Fitting a minibinder to a strand of 7-methyl-GTP pyrophosphatase

The surface covered by this binder was a short strand of the target, the loops at either end of it, and one face of a neighboring helix. The strand offered backbone groups for hydrogen bonding, flanked by greasy side chains, while the helix offered charged and polar ones. The target was 7-methyl-GTP pyrophosphatase from Planctomycetia, possibly just one domain of it, and the binder was a 64-residue miniprotein.

Target sequence: MDLILASTSPYRRELLSRLRLPFHCLPPGVDEDAMHRLGLPPAELAGRLAEAKADAIARHHPGAVVIGSDQLVAFDGRVLGKPGSPDRAVEQLLTLSGREHELITALAVRLGDRLIRHTEVARLRFRPLSRPELERYVAADLPIDCAGSYKLESLGIALFDRIDCPDHTAIVGLPLIALTTILRDLGVSVP

Starting binder sequence: GEYVKGTEIIYPSDITEEQVKKAIEVFKEYEDIPGLTYINFFFEGEQLAIDYDAKNKIAYLRKQ

Modelled complex:
């Protein structure tokens, strides 16, 4: 039974490798921008994106277990995008400074006509941070391709005074606790 | 490096000849799949990875 990760994310493939199962990665080819334009609530959007990625690969690989995932930063009920530049990253971080936001990580696993979904919600609370502090952070980490303008796996951890999440791997990009449960339910030996 | 259908297999010095032979077998199984970017596999209990750059026809074999 083949295990396929429908993702181009190096973080997700590194996470999946921790389960010590053979697998390979294929790009899902989903038009994510079109789905973002639907105006769905953040958790629903993340779930549909994860499912679309799994489905895009599964329809060409009968008998494979296909994993799709998506991650969104949500603030005040809205999805935050990537800042695209250092100045915009600083402005996004100023908006989040001293406040709480959600990191929503959705997981979809497909085997034939079976589909199992899971959504993990992390709550992250920023320290009250000044513009000079955030400018130093952005110069050091250059998080311009990261929604929310931070990299938790790097210096970004220093921006927070609280992270509340039952599964820290979800924050990185793939909820391994839930994924392990799903794979076991599908008959995959993990461990 | 070793070659599979015009793709060069590149690896650091900590990869053994036996691991390269296994990686060649694994890569041959998957390299025709459109869009392939990454293979994770096992040989004699060790976890190995192939990062595949299909555009440049290079496969980077490494220990995971």
């Amino acid at each position: 039974m083949d295990l396929i990760l429908a993702s181009t994310s190096p973080y997700r493939r590194e996470l999946l490798s921790r389960l010590r199962l053979p697998f390979h990665c294929l790009p899902p080819g989903v038009d994510e921008d079109a789905m973002h334009r639907l105006g769905l609530p953040p958790a629903e959007l993340a779930g549909r994106l994860a499912e679309a990625k799994a489905d895009a690969i599964a329809r060409h690989h009968p008998g494979a277990v296909v994993i799709g995932s998506d991650q969104l930063v949500a603030f005040d009920g809205r999805v935050l995008g990537k800042p695209g530049s250092p100045d915009r990253a600083v402005e996004q971080l100023l908006t989040l400074s001293g406040r709480e936001h959600e990191l929503i990580t959705a997981l979809a696993v497909r085997l034939g006509d079976r589909l199992i979904r899971h959504t993990e919600v992390a709550r992250l609370r920023f320290r009250p941070l000044s513009r000079p502090e955030l400018e130093r952070y952005v110069a050091a980490d250059l998080p311009i391709d990261c929604a929310g303008s931070y990299k938790l796996e790097s210096l970004g951890i220093a921006l927070f005074d609280r992270i509340d999440c039952p599964d820290h791997t979800a924050i990185v990009g793939l909820p391994l606790i839930a994924l392990t449960t799903i794979l076991r339910d599908l008959g995959v030996s993990v461990p | 490096g070793e070659y599979v259908k015009g793709t060069e297999i590149i690896y650091p010095s900590d990869i053994t000849e036996e691991q390269v032979k296994k990686a060649i077998e694994v890569f041959k199984e998957y390299e025709d799949i459109p869009g392939l970017t990454y293979i994770n596999f096992f040989f004699e209990g060790e976890q190995l990875a192939i990062d595949y750059d299909a555009k440049n026809k290079i496969a980077y074999l490494r220990k995971q």

Every structure and binding outcome described here was computed, and none was measured.

In the starting model, the binder's third strand paired with the target's strand, with Thr37, Tyr38 and Asn40 making backbone hydrogen bonds to target Cys25 and Phe23. On one side, binder Tyr30, Ile33 and Leu36 covered target His24 and Leu26. On the other, binder Phe42 lay against the target's Arg20, Leu21 and Pro22. Binder Gln47, Asp51, Arg62 and Gln64 met the target helix at Arg13, Glu14 and Ser17.

A script chose the mutations. Each candidate was made from, and compared with, the parent sequence, meaning the best design up to that point.

With Thr7→Val, the binder was predicted to rank below the parent sequence, and the mutation was set aside. Position 7, in the binder's second strand, made no steady contact with the target as either residue. Valine has a methyl group where threonine has a hydroxyl, but the contacts did not explain why that mattered.

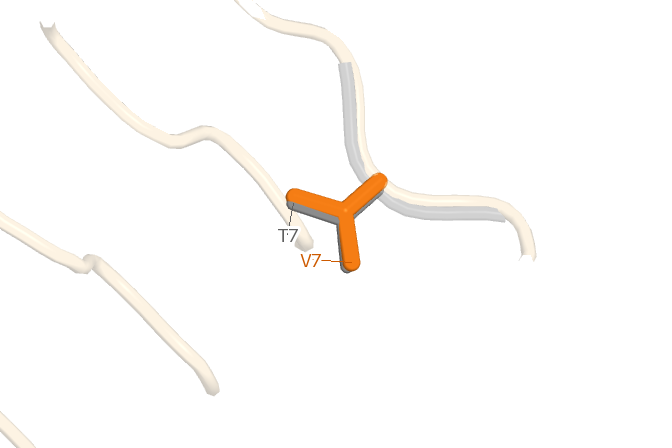
Thr7→Val, with no target residue near enough to draw; close-ups show the old side chain in gray, the new one in orange and target residues in blue. The close-ups each come from a single predicted structure, whose polar contacts are dashed; only those that persist from model to model count as bonds in the text.

The next candidate combined Gly6→Asp and Phe42→Lys. Predicted binding fell sharply, and the pair was discarded. Gly6 sat in a loop with no steady target contact, whereas Phe42 had covered target Arg20, Leu21 and Pro22. The mutant could not be placed confidently on the target. A positive lysine would plausibly suit that patch poorly, especially beside an arginine, but losing a flexible glycine could also have hurt.

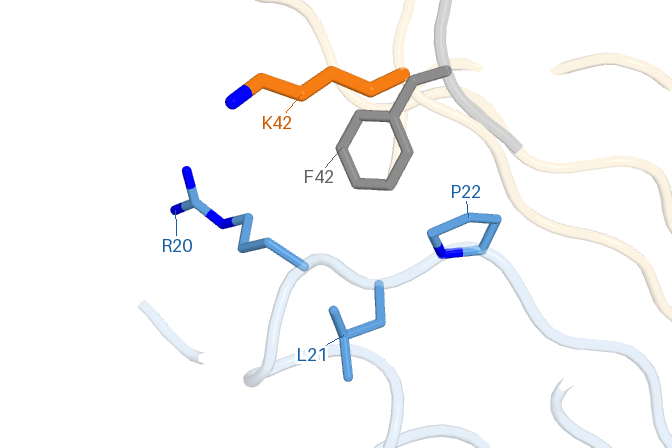
Phe42→Lys beside target Arg20, Leu21 and Pro22.

Ile24→Val left predicted binding about the same, so the parent sequence stayed. The mutation trimmed one carbon from a side chain in the binder's first helix, and neither version had a lasting contact with the target.

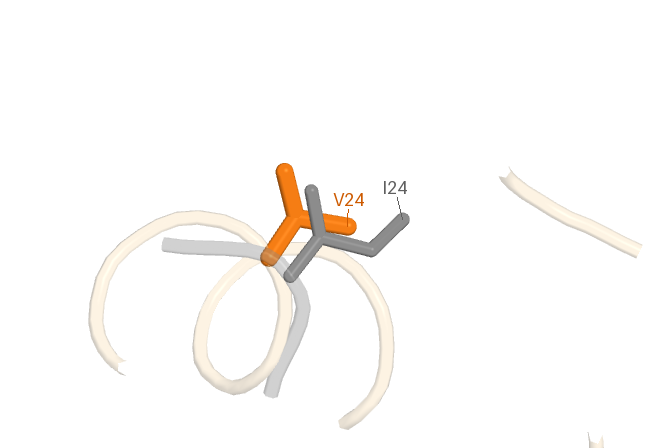
Ile24→Val, with no target residue close enough to show.

With Ile33→Phe and Phe41→Val, the binder was predicted to rank far below the parent sequence, and neither was kept. Ile33, in a binder loop, had rested on target Leu26, while Phe41 in the third strand only grazed target Pro22. No reliable complex emerged. The new ring may have crowded the interface, or the smaller valine may have left a gap within the binder.

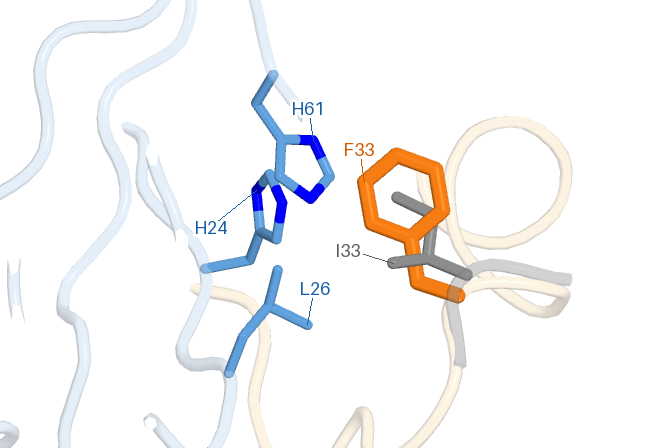
Ile33→Phe near target His24, Leu26 and His61.

Thr37→Ser and Gln47→Trp were examined together. Modelled binding diminished, and both were dropped. Ser37 kept the backbone pairing with target Cys25 but lost threonine's additional hydrogen bond to that residue's backbone. In the fourth strand, Trp47 gave up glutamine's hydrogen bond to the backbone of target Ser17 and settled on target Arg20, Leu21 and Pro22, which binder Phe42 no longer touched. The tryptophan seemed to replace existing packing instead of adding to it. New hydrogen bonds from binder Asn40 and Gln64 did not make up the difference.

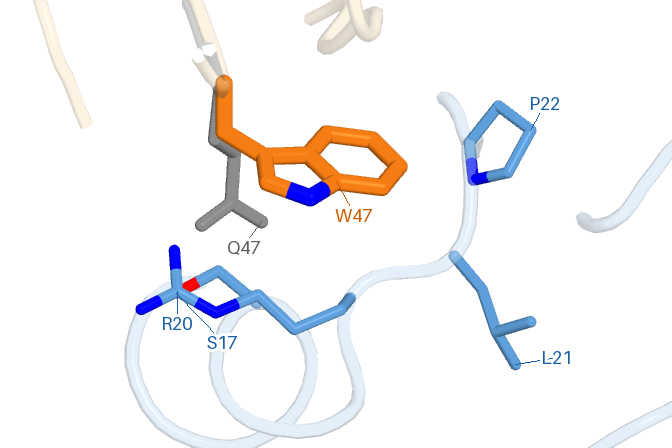
Gln47→Trp with target Ser17, Arg20, Leu21 and Pro22.

Tyr38→Arg with Gln47→Leu greatly weakened predicted binding and was not carried forward. Tyr38 had lain against target Arg13, Phe23 and Cys25, and the mutant had no dependable bound position. Arginine would bring a positive charge toward target Arg13, and a leucine side chain cannot hydrogen-bond to target Ser17. Either could have contributed.

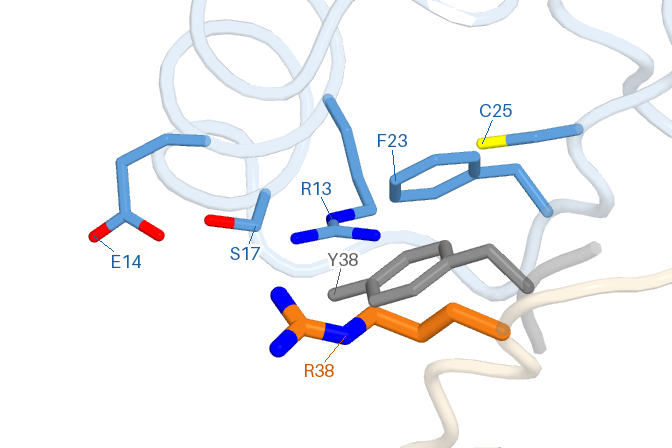
Tyr38→Arg among target Arg13, Glu14, Ser17, Phe23 and Cys25.

With Glu29→Lys, the binder was expected to rank alongside the parent sequence, which was retained. The glutamate, in the binder's first helix, had no steady target contact, and the lysine just brushed target Asp2. Opposite charges attract, but such a glancing encounter was probably worth little.

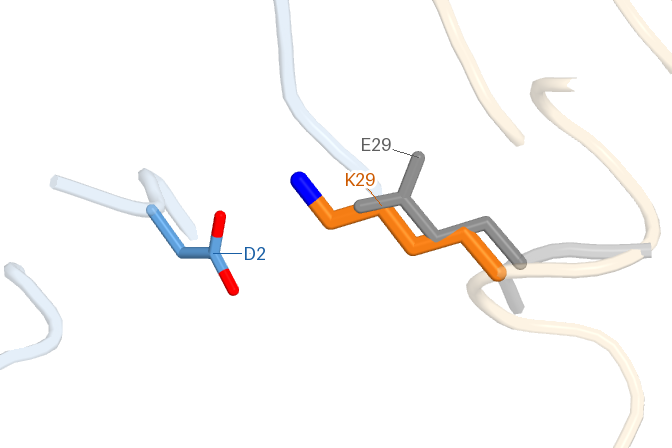
Glu29→Lys near target Asp2.

Next came Ile33→Met. It reduced predicted binding and was not adopted. Where isoleucine had touched only target Leu26, the longer methionine also reached target His24 and His61. Meanwhile, binder Leu36 lost contact with target Leu26, and binder Gly45 lost its backbone hydrogen bond to target Arg20. Touching more residues did not mean a better fit, perhaps because a compact, branched side chain held this loop in place better than a flexible one.

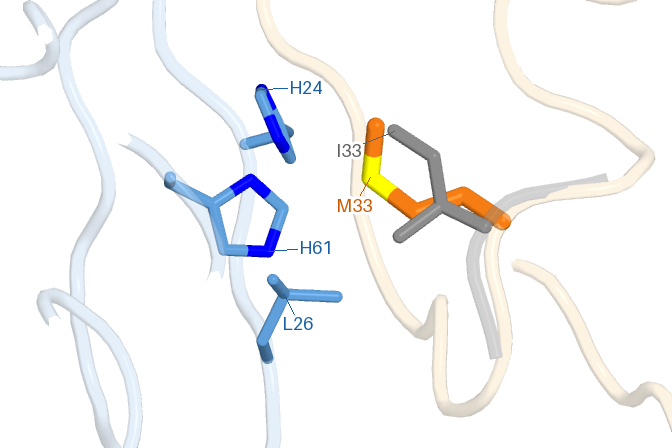
Ile33→Met with target His24, Leu26 and His61.

Phe42→Trp with Gln64→Leu sharply weakened computed binding, and the parent sequence stood. No trustworthy arrangement of the two proteins was found. Tryptophan is aromatic like phenylalanine but may have been too bulky for the spot beside target Arg20, Leu21 and Pro22. At the binder's tail, Gln64 had touched target Ser17 and hydrogen-bonded to target Glu14, a bond that leucine's side chain cannot make.

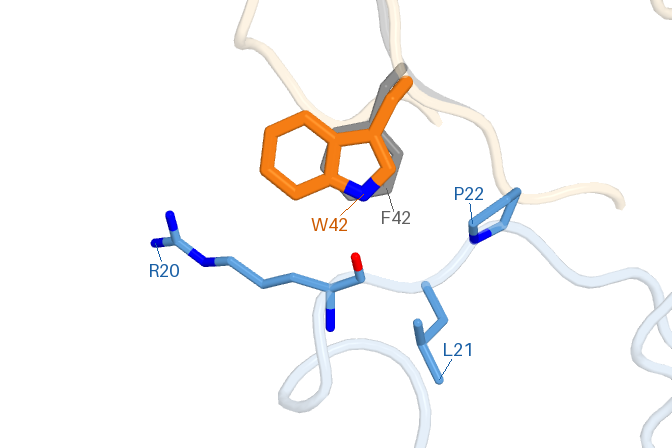
Phe42→Trp beside target Arg20, Leu21 and Pro22.

With Leu36→Ile and Gln64→Glu, the binder was predicted to fall far below the parent sequence, and the pair was rejected. Leu36, in the loop before the third strand, had nestled against target His24 and Leu26. The mutant could not be positioned with confidence. Isoleucine branches closer to the backbone and may have fitted differently, while glutamate would put a negative charge next to target Glu14.

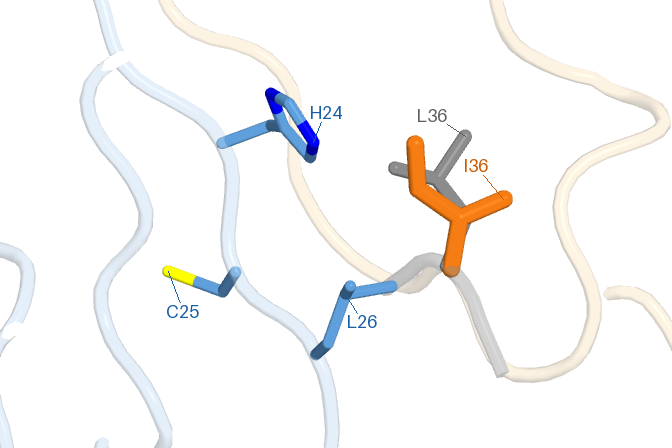
Leu36→Ile alongside target His24, Cys25 and Leu26.

Another candidate joined Ile33→Met to Phe42→Gln. Predicted binding dropped steeply, and neither was kept. The original residues had covered target Leu26 and the Arg20 to Pro22 loop, respectively, and no convincing complex formed without them. Met33 alone had done less harm, which suggested that swapping the ring at position 42 for a polar amide added to the damage.

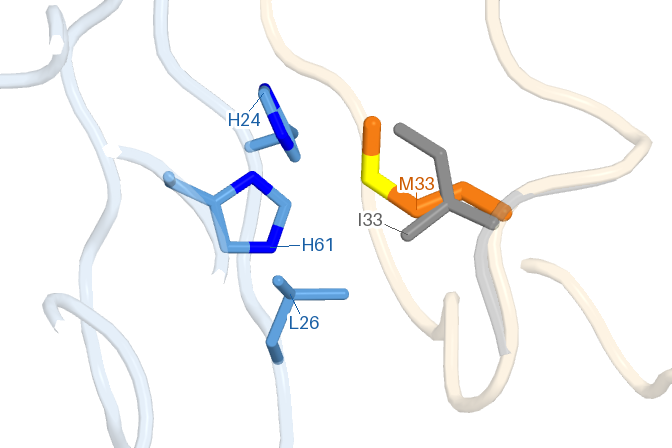
Ile33→Met near target His24, Leu26 and His61.

Asn40→Ala weakened predicted binding, so the asparagine stayed. Alanine preserved both the backbone hydrogen bonding and the packing with target Phe23, and binder Gln47 gained a contact with target Ser17. The contacts therefore gave no clear reason for the decline, although alanine did remove a polar group able to bond to nearby backbone.

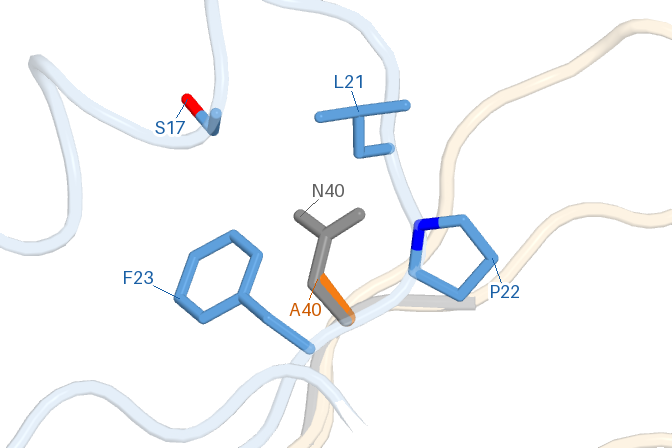
Asn40→Ala with target Ser17, Leu21, Pro22 and Phe23.

With Tyr38→Val, the binder was predicted to rank far below the parent sequence, and the tyrosine was retained. This single change left no credible bound structure. Valine is usually comfortable in a strand, but it is probably too short to span target Arg13, Phe23 and Cys25 as the ring had. Together with the earlier arginine candidate, this pointed to a need for a broad, uncharged side chain here.

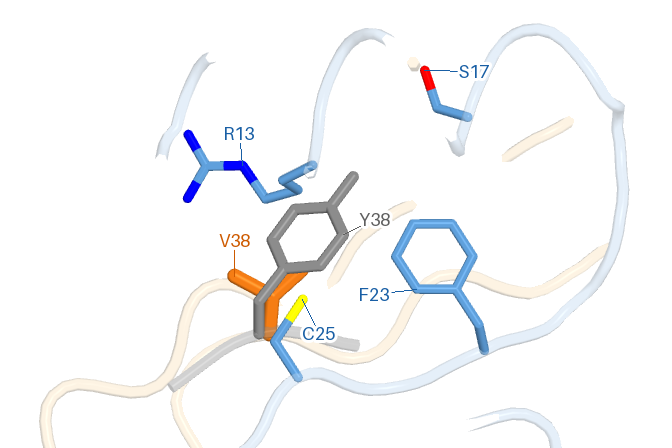
Tyr38→Val among target Arg13, Ser17, Phe23 and Cys25.

Tyr30→Trp and Leu36→Asp were then tested as a pair. Modelled binding was greatly diminished, and both were left behind. Tyr30, in the binder's first helix, had shared target His24 with Leu36, which also covered target Leu26. The mutant's placement was unreliable. Burying aspartate against a leucine would be costly, and tryptophan might have crowded the histidine, but the effects could not be separated.

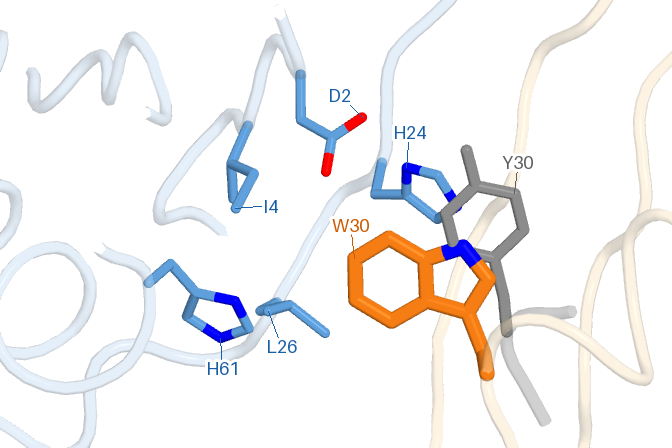
Tyr30→Trp near target Asp2, Ile4, His24, Leu26 and His61.

Asp51→Gln left predicted binding essentially unchanged and was not taken up. In the binder's fourth strand, aspartate had formed a salt bridge with target Arg13. Glutamine instead hydrogen-bonded to that arginine and lay against it, while binder Gly45 lost its bond to target Arg20. A neutral polar partner apparently served about as well as a charged one.

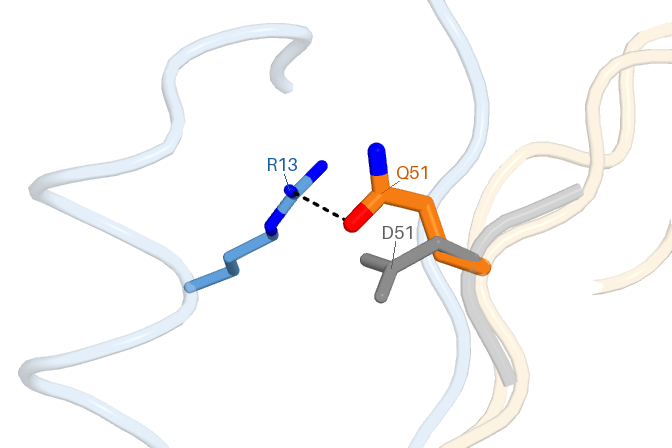
Asp51→Gln next to target Arg13.

With Gln19→Glu, the binder was expected to rank level with the parent sequence, which again stayed in place. Neither residue at this position in the binder's first helix engaged the target, so the added charge probably had little to act on.

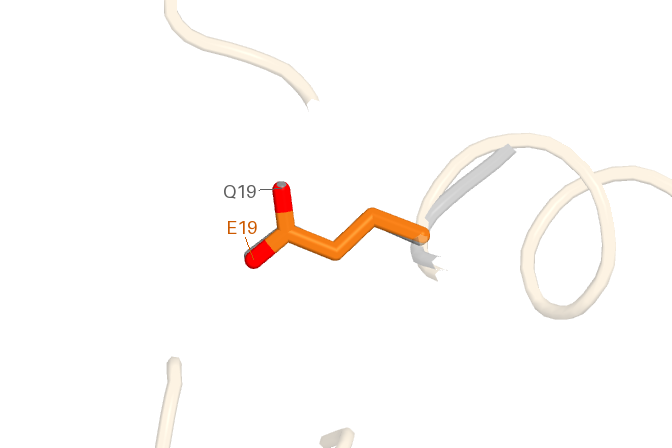
Gln19→Glu, with no target residue within drawing range.

The next candidate carried Phe43→Ile. Predicted binding improved, and this became the parent sequence. Position 43 lay in the third strand, right after Phe42, but neither side chain made steady contact with the target. Isoleucine favors strands and might have steadied this one, though the contacts themselves offered no explanation.

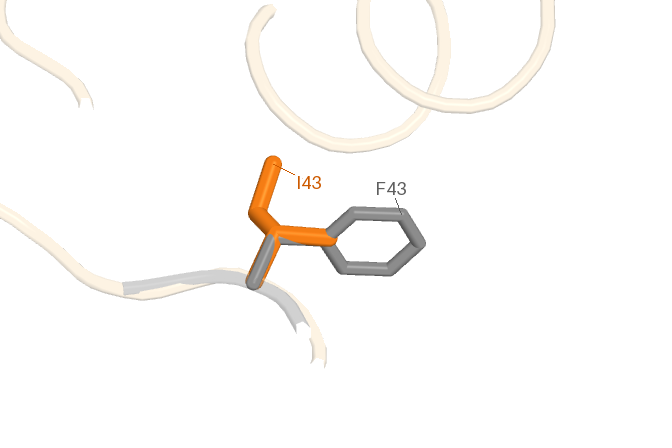
Phe43→Ile, with no target residue near enough to appear.

Thr7→Val with Thr16→Ser, added on top of Ile43, strengthened predicted binding, and both were carried forward. Neither position 7 nor loop position 16 had a steady target contact before or after. Elsewhere, binder Asn40 gained a hydrogen bond to the backbone of target Leu21, hinting at a small adjustment in fit. Val7 had been unfavorable alone in the starting design, so the gain could have come from Ser16, from the combination, or from Val7 behaving differently in the presence of Ile43.

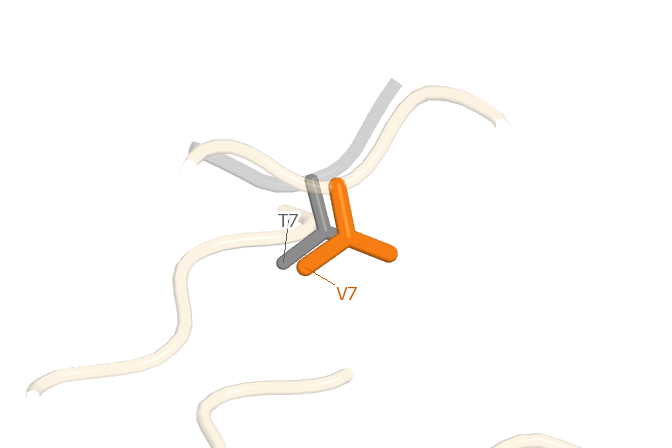
Thr7→Val, shown without target residues because none was close enough.

That candidate was the best overall. With Thr7→Val, Thr16→Ser and Phe43→Ile, it was predicted to bind far better than the starting design, and its interface was modelled with confidence.

Final binder sequence: GEYVKGVEIIYPSDISEEQVKKAIEVFKEYEDIPGLTYINFFIEGEQLAIDYDAKNKIAYLRKQ

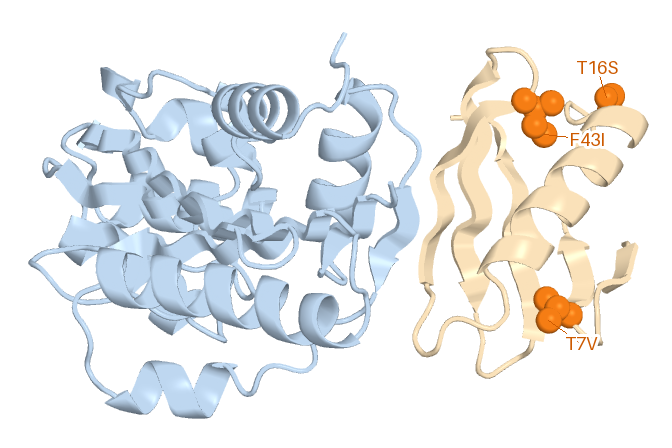
The final complex, with the target in pale blue, the binder in pale orange and the side chains that differ from the start as orange spheres.

For this target, the predictions favored a binder strand paired with target Phe23 and Cys25 through positions 37, 38 and 40. The clearest side-chain preferences were tyrosine at 38, spanning target Arg13, Phe23 and Cys25, and asparagine at 40, which in the final model also bonded to the backbone of target Leu21. Phenylalanine at 42 covered the target's Arg20 to Pro22 loop, and Tyr30, Ile33 and Leu36 supplied hydrophobic cover for target His24 and Leu26. Of those four, only Ile33 was changed on its own, so the case for the others was less direct.

Against the target helix, the favored design stayed polar, with Gln47 and Gln64 bonding to target Ser17, Arg62 and Gln64 meeting target Glu14, and Asp51 facing target Arg13, where glutamine was about as good. The predictions argued against shrinking Tyr38 or Asn40 or putting methionine at 33 and, more tentatively, against bringing charges or bulkier rings into the packed patches. They favored keeping the contact residues intact and varying the positions behind them, where all the retained mutations lay.